The target was an LppA family lipoprotein from Saccharopolyspora, or possibly one domain of it: MDEQETELVRRPSIEEVHLRYSDMDARLKQQLSANFPWMHWERVQDVNRAACADFDAFKNVAESWTLGIWGTEGNMPDADWARAQQIFADVTGEFGFTPPRTIVDRSGNHRVTTADQYGATYNFGSGKRTSFSGETGCHLPQTEQDKQAPPPQ

The starting design was a helical minibinder of 80 residues: MTIEELEKAIYKKVDKLQKEGKNIQVLFKAISQAFQILYERYDPDDDISLEKQVDIVLNVLLTTSDKYSEEEYKEMVNLL

Predicted complex (target, then binder):
Amino acid sequence: MDEQETELVRRPSIEEVHLRYSDMDARLKQQLSANFPWMHWERVQDVNRAACADFDAFKNVAESWTLGIWGTEGNMPDADWARAQQIFADVTGEFGFTPPRTIVDRSGNHRVTTADQYGATYNFGSGKRTSFSGETGCHLPQTEQDKQAPPPQ
Amino acid sequence: MTIEELEKAIYKKVDKLQKEGKNIQVLFKAISQAFQILYERYDPDDDISLEKQVDIVLNVLLTTSDKYSEEEYKEMVNLL
């Protein structure tokens, strides 16, 4: 088992990160809505599961999920974007994501991206509407992870 | 435009691409990004049909996302 495959075994399970990212989503909605009361978040796209073939030894069991899209009608005004982005950065930073990087920065249209140590990515953007969305990195199901881990002491 | 119309348009194109042999794992990730981009930017008063916008966004994502640096990707998303 090479170093990359050892890393996969040591990662949290797909179920564990899904719970953690779901908590982050809830905090994002809460903090953004508290600061921008015009926001009314809706689930635009559901969570979807897929196989992940990035690690040969686990290509039949490892998973990567799209975490869905939370969206709201309305544009984030240019004057407010820096504060909105800072809220996004603060919340995702608490969950181990890097400081966001700007992808789009023009009048009426903004987008930033961030990633965590497991290769998950989150994108936060605003155009005619505003949304955030995430994808997980590659993780084992809990049952498969339990087979690989040493017994607890 | 409704969320259901957007979803239908994206999956219609995805089904076609999958039948043409495109890898489902690549399509899976591109769908999520395309959905978010189109959700944020689609204007029903636009002259460009939803189906054409889906084609443009998916073609960009599928030809570029694994091949380009972060800076190149940012430039391309700015053009959308």

The site lay mainly on the target's strands. Binder helix 2 ran across it, from F28 on a patch around target A50 and T66, through F35, Q36 and Y39 near target I69, to E40 beside the loop bearing target K128 and R129. Helices 1 and 4 touched the margins.

All structures and outcomes here were computed, and none was measured. Each trial introduced substitutions into the parent, the best binder design up to that point.

## Trial 1

Q36E+E40W+Y42D was far inferior to the parent by the score. No reliable pose emerged. In the parent, Q36 had hydrogen-bonded to target R111, S131 and the N123 backbone, while E40 paired with R111. Glutamate lacks glutamine's hydrogen-bond donor, and tryptophan may have been too bulky for position 40.

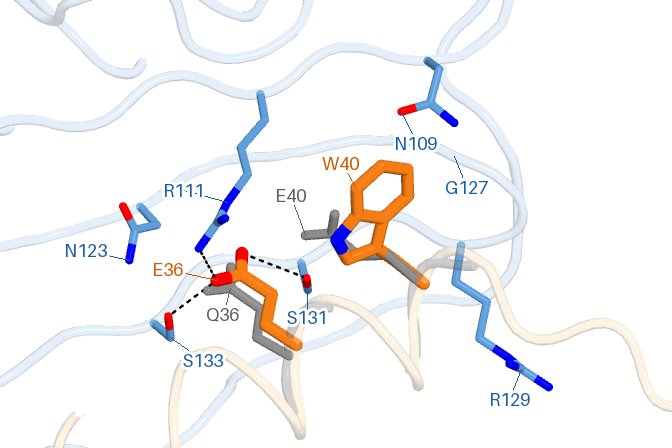
E40W and Q36E near target R111, N123 and S131, with old side chains gray, new ones orange and target residues blue. Only one of the repeated predictions is pictured each time, with dashes for its possible hydrogen bonds; the text follows the consensus of the predictions, so the two can differ.

## Trial 2

Y11N+F28L+K29Y+E40R underperformed greatly in silico. The model could not place this variant with confidence. Arginine at 40 would have faced target R111, turning a salt bridge into likely repulsion, and leucine offered less surface than F28 to target A50 and T66.

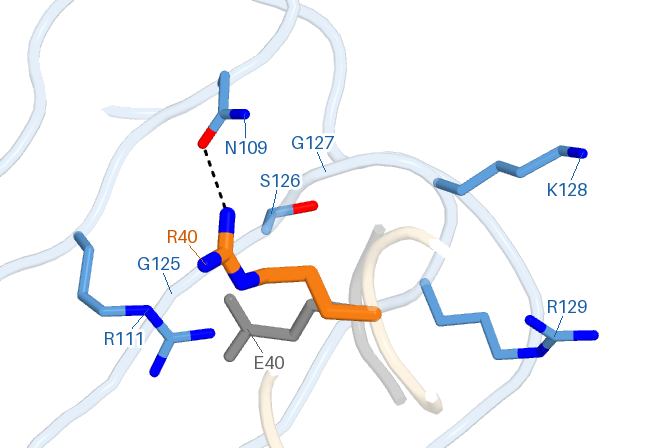
E40R beside target R111, K128 and R129.

## Trial 3

E40Q+Y42Q+L79F was predicted to bind more weakly. Q40 gave up the salt bridge to target R111 but kept the hydrogen bonds to S131 and the loop backbone. Q42 still bonded to target R129 through its main chain, and F79 found no lasting partner. Binder F35 also lost its packing on target V44 and I69, leaving several possible causes.

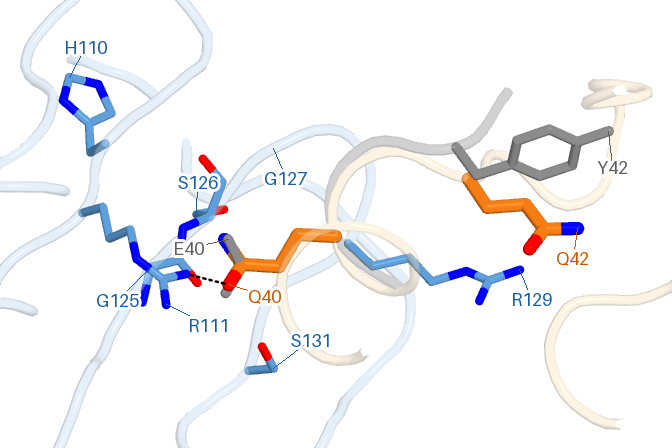
E40Q and Y42Q with target R111, G125, R129 and S131.

## Trial 4

I3P+F35L+Y39R+R41V proved far inferior by the score. Its pose was uncertain. Y39 had laid its ring against target V44 and G71 and hydrogen-bonded to E42 and the T72 backbone. Arginine would replace that ring with a positive charge beside target R129, a plausible liability, though the other substitutions may have contributed.

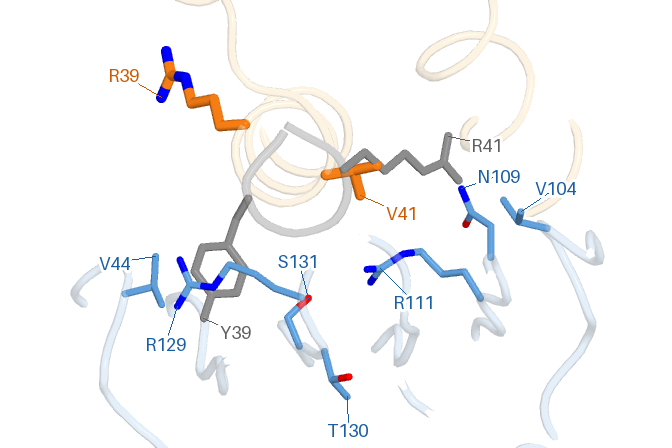
Y39R and R41V with target V44, N109, R111 and R129.

## Trial 5

Much weaker binding was predicted for F35T+Y39I+Y42H. T35 gained a hydrogen bond to target Q45 but no longer reached V44. I39 packed on target V44, I69 and R129, yet had no hydroxyl for E42 or T72. H42 kept its backbone bond. The two smaller, branched side chains apparently could not cover the sheet as the rings had.

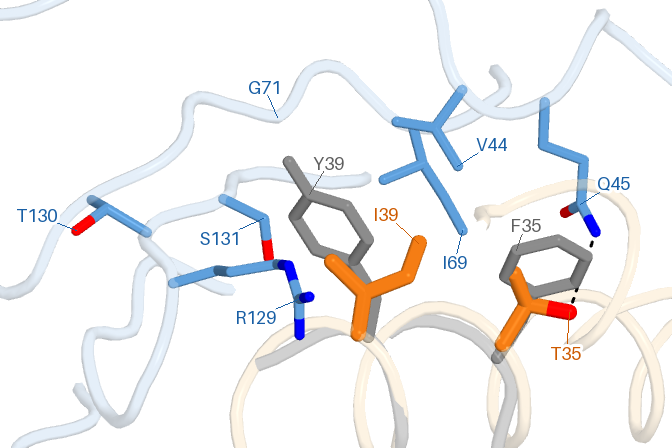
Y39I and F35T over target V44, Q45, I69 and R129.

## Trial 6

I3L+F28L+E40K underperformed by a wide margin in silico. No dependable complex was modelled. As in trial 2, a positive residue near target R111 coincided with loss of the ring at binder position 28, so their effects could not be separated.

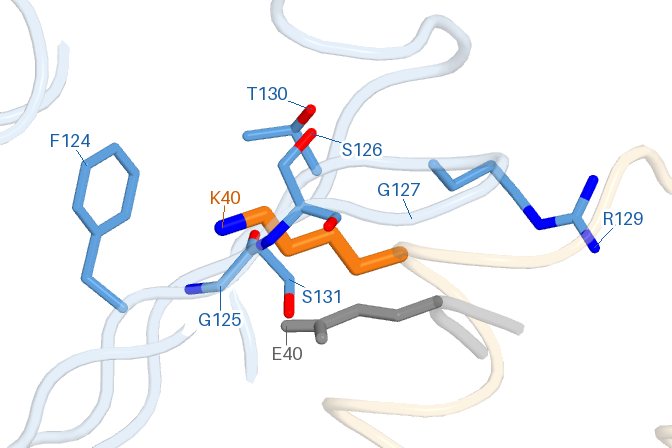
E40K, laid onto the parent's pose, near target G125, R129 and S131.

## Trial 7

Q36R+Y39D was predicted to bind far more weakly. The binder's placement became unreliable. Arginine was probably too long and too positive for Q36's niche beside target R111, while aspartate removed the ring at 39 and put an acid in the position that had bonded to target E42.

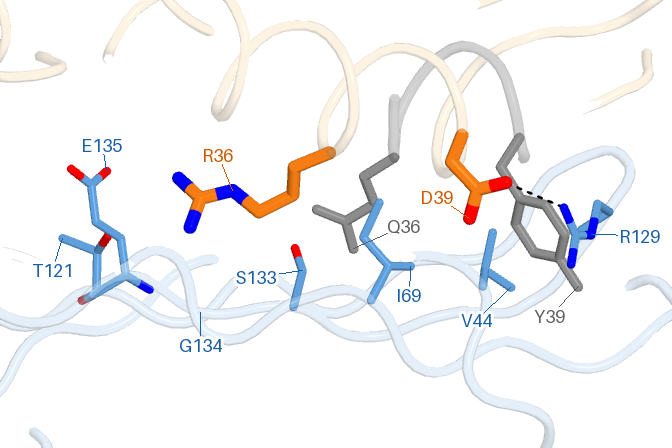
Q36R and Y39D with target V44, I69, R129 and S133.

## Trial 8

By the score, Y39R+R41K+K74P+L80N was greatly inferior. It yielded no credible pose. Besides removing the tyrosine again, it put proline into helix 4, where K74 had touched target T102 and I103. Proline cannot donate a backbone hydrogen bond and may have distorted that helix.

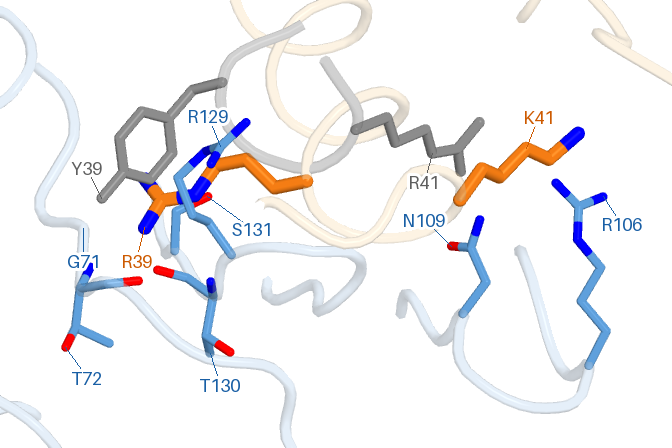
Y39R and R41K, laid onto the parent's pose, near target T72, R106, N109 and R129.

## Trial 9

F35V+Y39N+E40M underperformed the parent in silico. V35 touched only target I69, and N39 lost the tyrosine's bonds to target E42 and T72. M40 gave up its side-chain bonds to target R111 and S131, although the backbone links to K128 and R129 survived. These seemed able to hold the pose without making up for the lost side-chain contacts.

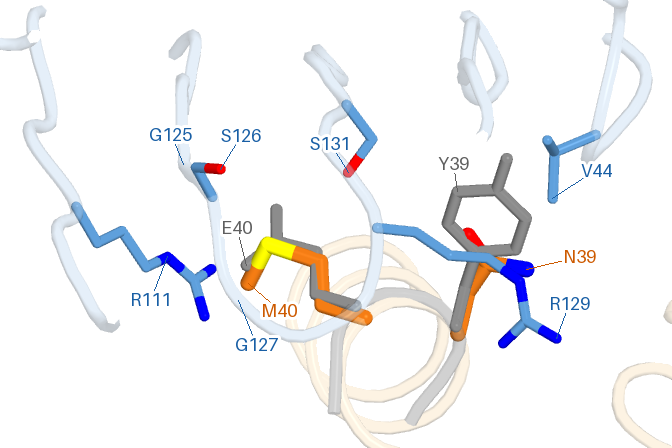
E40M and Y39N with target V44, R111, G125 and R129.

## Trial 10

Q25K+E40Q+R41D was far superior by the score and became the parent. The pose shifted, with binder E7 and Y11 engaging target Q45 and N48 while F35 loosened. K25 formed a salt bridge with target D54, and Q40 traded its pairing with R111 for a hydrogen bond to the S126 backbone. D41 kept the bond to target N109 while removing a positive charge close to R106. Relief of that repulsion was an attractive explanation, since E40Q had brought no gain in trial 3's combination, but no substitution was tested alone.

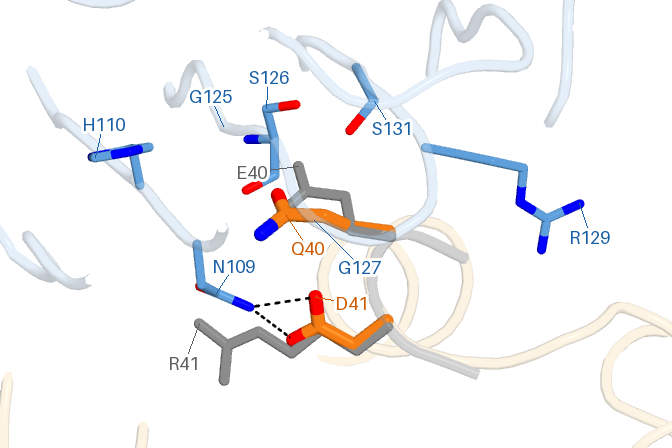
E40Q and R41D beside target N109, G125, S126 and R129.

## Trial 11

E7Y+Q40Y+P44F+K67N was expected to bind much more weakly than the new parent. Its docking was unresolved. E7 had hydrogen-bonded to target Q45, and binder P44 had rested on target R129. Q40 had fitted closely against target G125 through G127, where a ring may have been too large, as in trial 1.

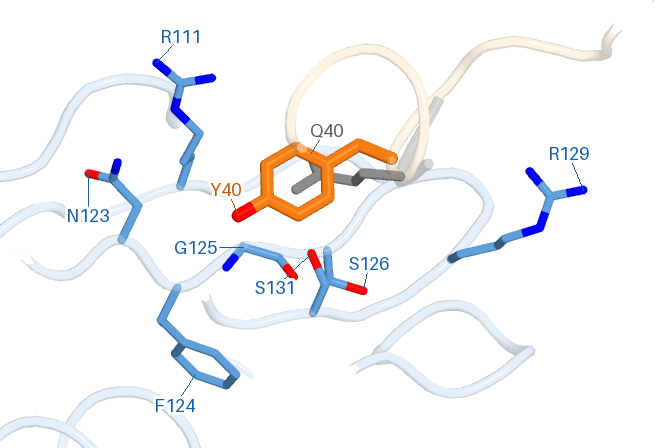
Q40Y with target R111, G125, S126 and R129.

## Trial 12

In silico, Q18S+F28H+F35L underperformed badly. F28 had spanned target N48, R49, A50, W65 and T66, whereas the smaller, more polar histidine touched only A50. S18 let go of that alanine, and binder E7 and Y11 lost their contacts with target Q45 and N48. Since L35 packed well on target Q45 and I69, the damage probably centered on the A50 patch.

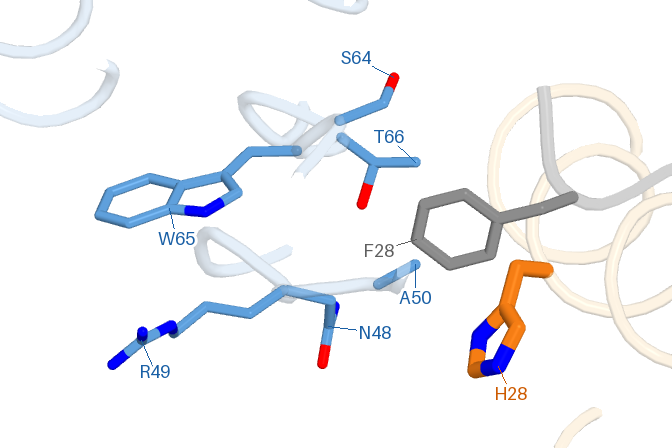
F28H against target N48, R49, A50, W65 and T66.

## Trial 13

K25Q+Q53F outperformed the parent in silico and replaced it. The restored Q25 packed on target C52 and S64, abandoning the salt bridge with D54, which therefore seemed dispensable. Binder F53, in helix 3, made no stable contact with the target. Binder D43 gained a salt bridge to target R129 and F35 settled on Q45, but the contacts did not reveal which substitution helped.

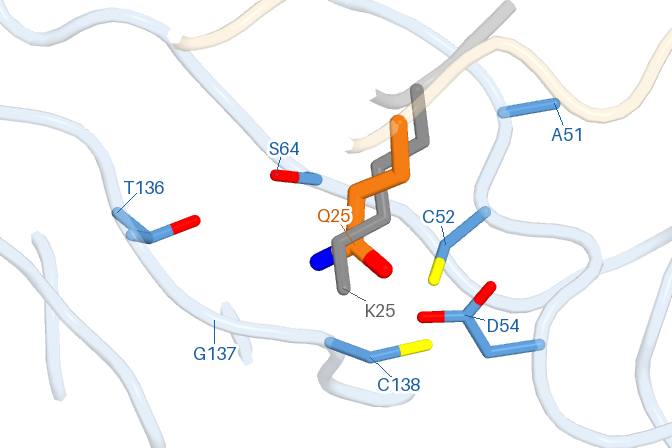
K25Q near target C52, D54 and S64.

## Trial 14

K29M+Q36D was about level with the parent by the score and was not kept. M29 exchanged a hydrogen bond to the target G119 backbone for packing on T121. D36 lost the bonds to the target backbone, but retained those to the S131 and S133 side chains and formed a salt bridge with R111. That charge pairing may have compensated for its shorter reach.

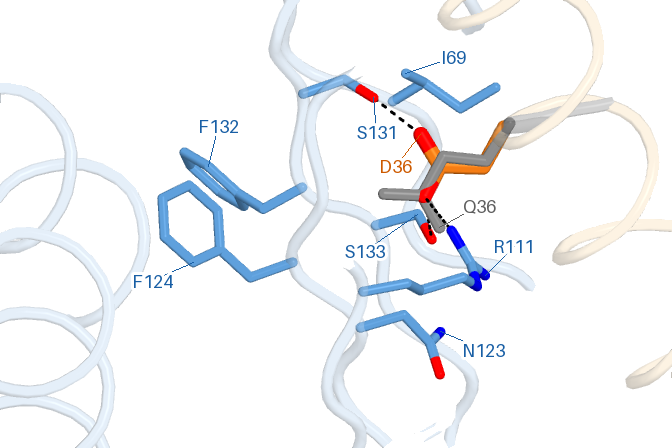
Q36D among target R111, N123, S131 and S133.

## Trial 15

Tighter binding was predicted for Q18T+Y42F+L50I+V57A, which became the parent. T18 only grazed target A50 and A51, losing glutamine's hydrogen bond, and F42 kept the backbone bond to target R129. Binder positions 50 and 57, in helix 3, had no persistent target contact. Elsewhere, binder Y11, N23 and Q25 reached target T66, A53 and D54, respectively. The gain may have come indirectly, through repacking of the binder.

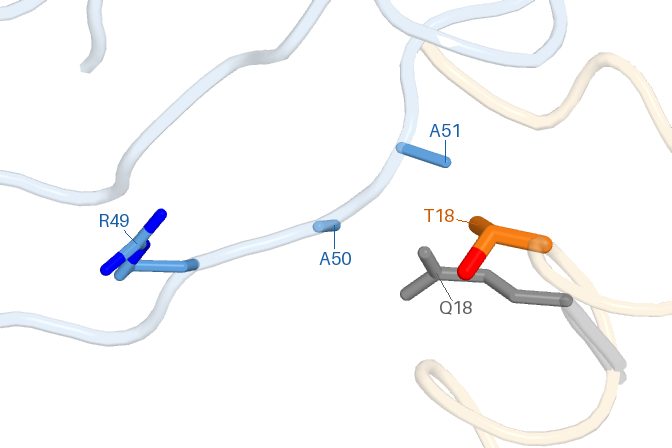
Q18T beside target R49, A50 and A51.

## Trial 16

E7L+Q36T was inferior by the score. L7 still packed on target Q45 but could not hydrogen-bond to it. T36 bonded only to target S133, relinquishing R111, N123 and S131, and binder Y39 lost its bond to target E42. Threonine, short like aspartate but uncharged, probably had no way to offset the lost polar network.

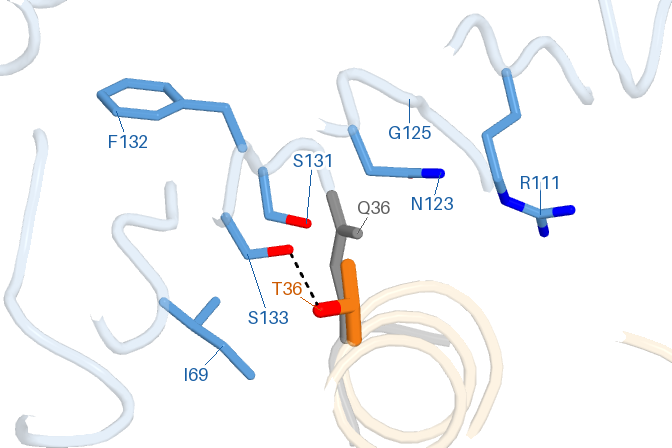
Q36T among target R111, N123, S131 and S133.

## Trial 17

F28I+S32L+T63L was predicted to bind far more weakly. No convincing pose was found. Isoleucine removed the ring lying on target A50, S64, W65 and T66. Leucine at 32 could not reproduce serine's hydrogen bond to target E135 and may have crowded T66. Binder T63 had been only marginal to the interface.

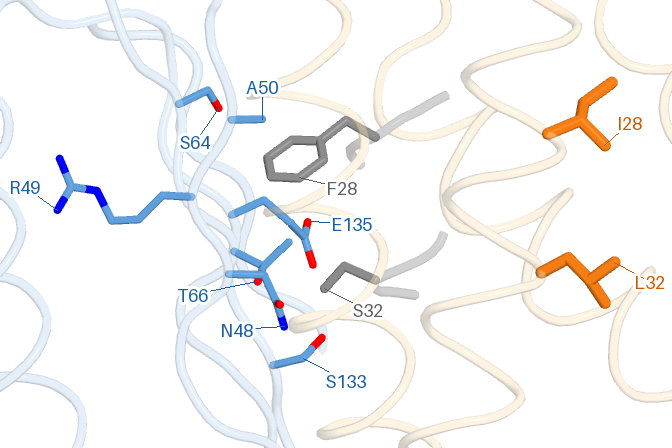
F28I and S32L, laid onto the parent's pose, near target A50, T66 and E135.

## Trial 18

I37Y+Y39H underperformed severely in silico. The model settled on no trustworthy arrangement. Histidine kept a ring at 39 but probably lacked the reach to bond with target E42 and T72. Alternatively, the larger residue at 37 may have crowded target R111, against which I37 had packed.

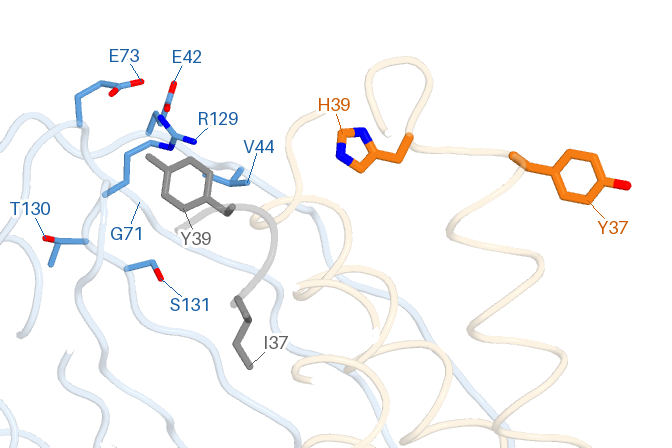
Y39H and I37Y, laid onto the parent's pose, with target E42, V44, G71 and R129.

## Trial 19

T18S+Q40E left predicted binding essentially unchanged, and the parent was retained. S18 hydrogen-bonded to the target A51 backbone, while E40 restored the salt bridge with target R111 and kept the bonds to K128, R129 and S131. Glutamate and glutamine thus appeared comparable here, arguing against E40Q as the main source of trial 10's gain.

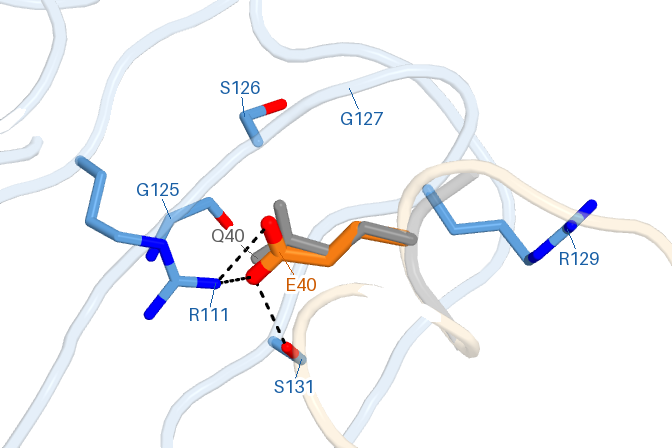
Q40E with target R111, G125, R129 and S131.

## The final design

The best design came from trial 15 and was far superior to the start by the score, with a confidently modelled interface. It carried Q18T+E40Q+R41D+Y42F+L50I+Q53F+V57A: MTIEELEKAIYKKVDKLTKEGKNIQVLFKAISQAFQILYQDFDPDDDISIEKFVDIALNVLLTTSDKYSEEEYKEMVNLL

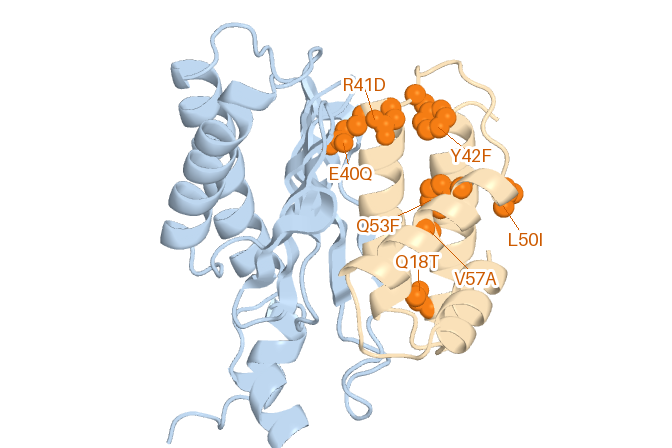
The final complex, with the target pale blue, the binder pale orange and side chains differing from the start as orange spheres.

Because substitutions always came in groups, the preferences of individual positions remain inferences. The predictions favored a binder that lays helix 2 across the sheet, with phenylalanine at 28 on target A50, W65 and T66, and tyrosine at 39 packing on target V44 and bonding to E42 and T72. Every variant that replaced either ring fared worse. The same was true of binder F35, although its role was less clear.

Between these anchors, the models favored a small polar residue at 32 for target E135, and glutamine, or possibly aspartate, at 36 for target R111, S131 and S133. Position 40 suited glutamine or glutamate, with its backbone paired to target K128 and R129. Acidic residues at 41 and 43 complemented this basic end of the site, while binder E7 and Y11 supported the flank at target Q45, N48 and T66.

The predictions counsel against positive charge near target R106, R111 and R129, against bulky side chains at binder positions 32, 37 and 40, and against shrinking the aromatic anchors.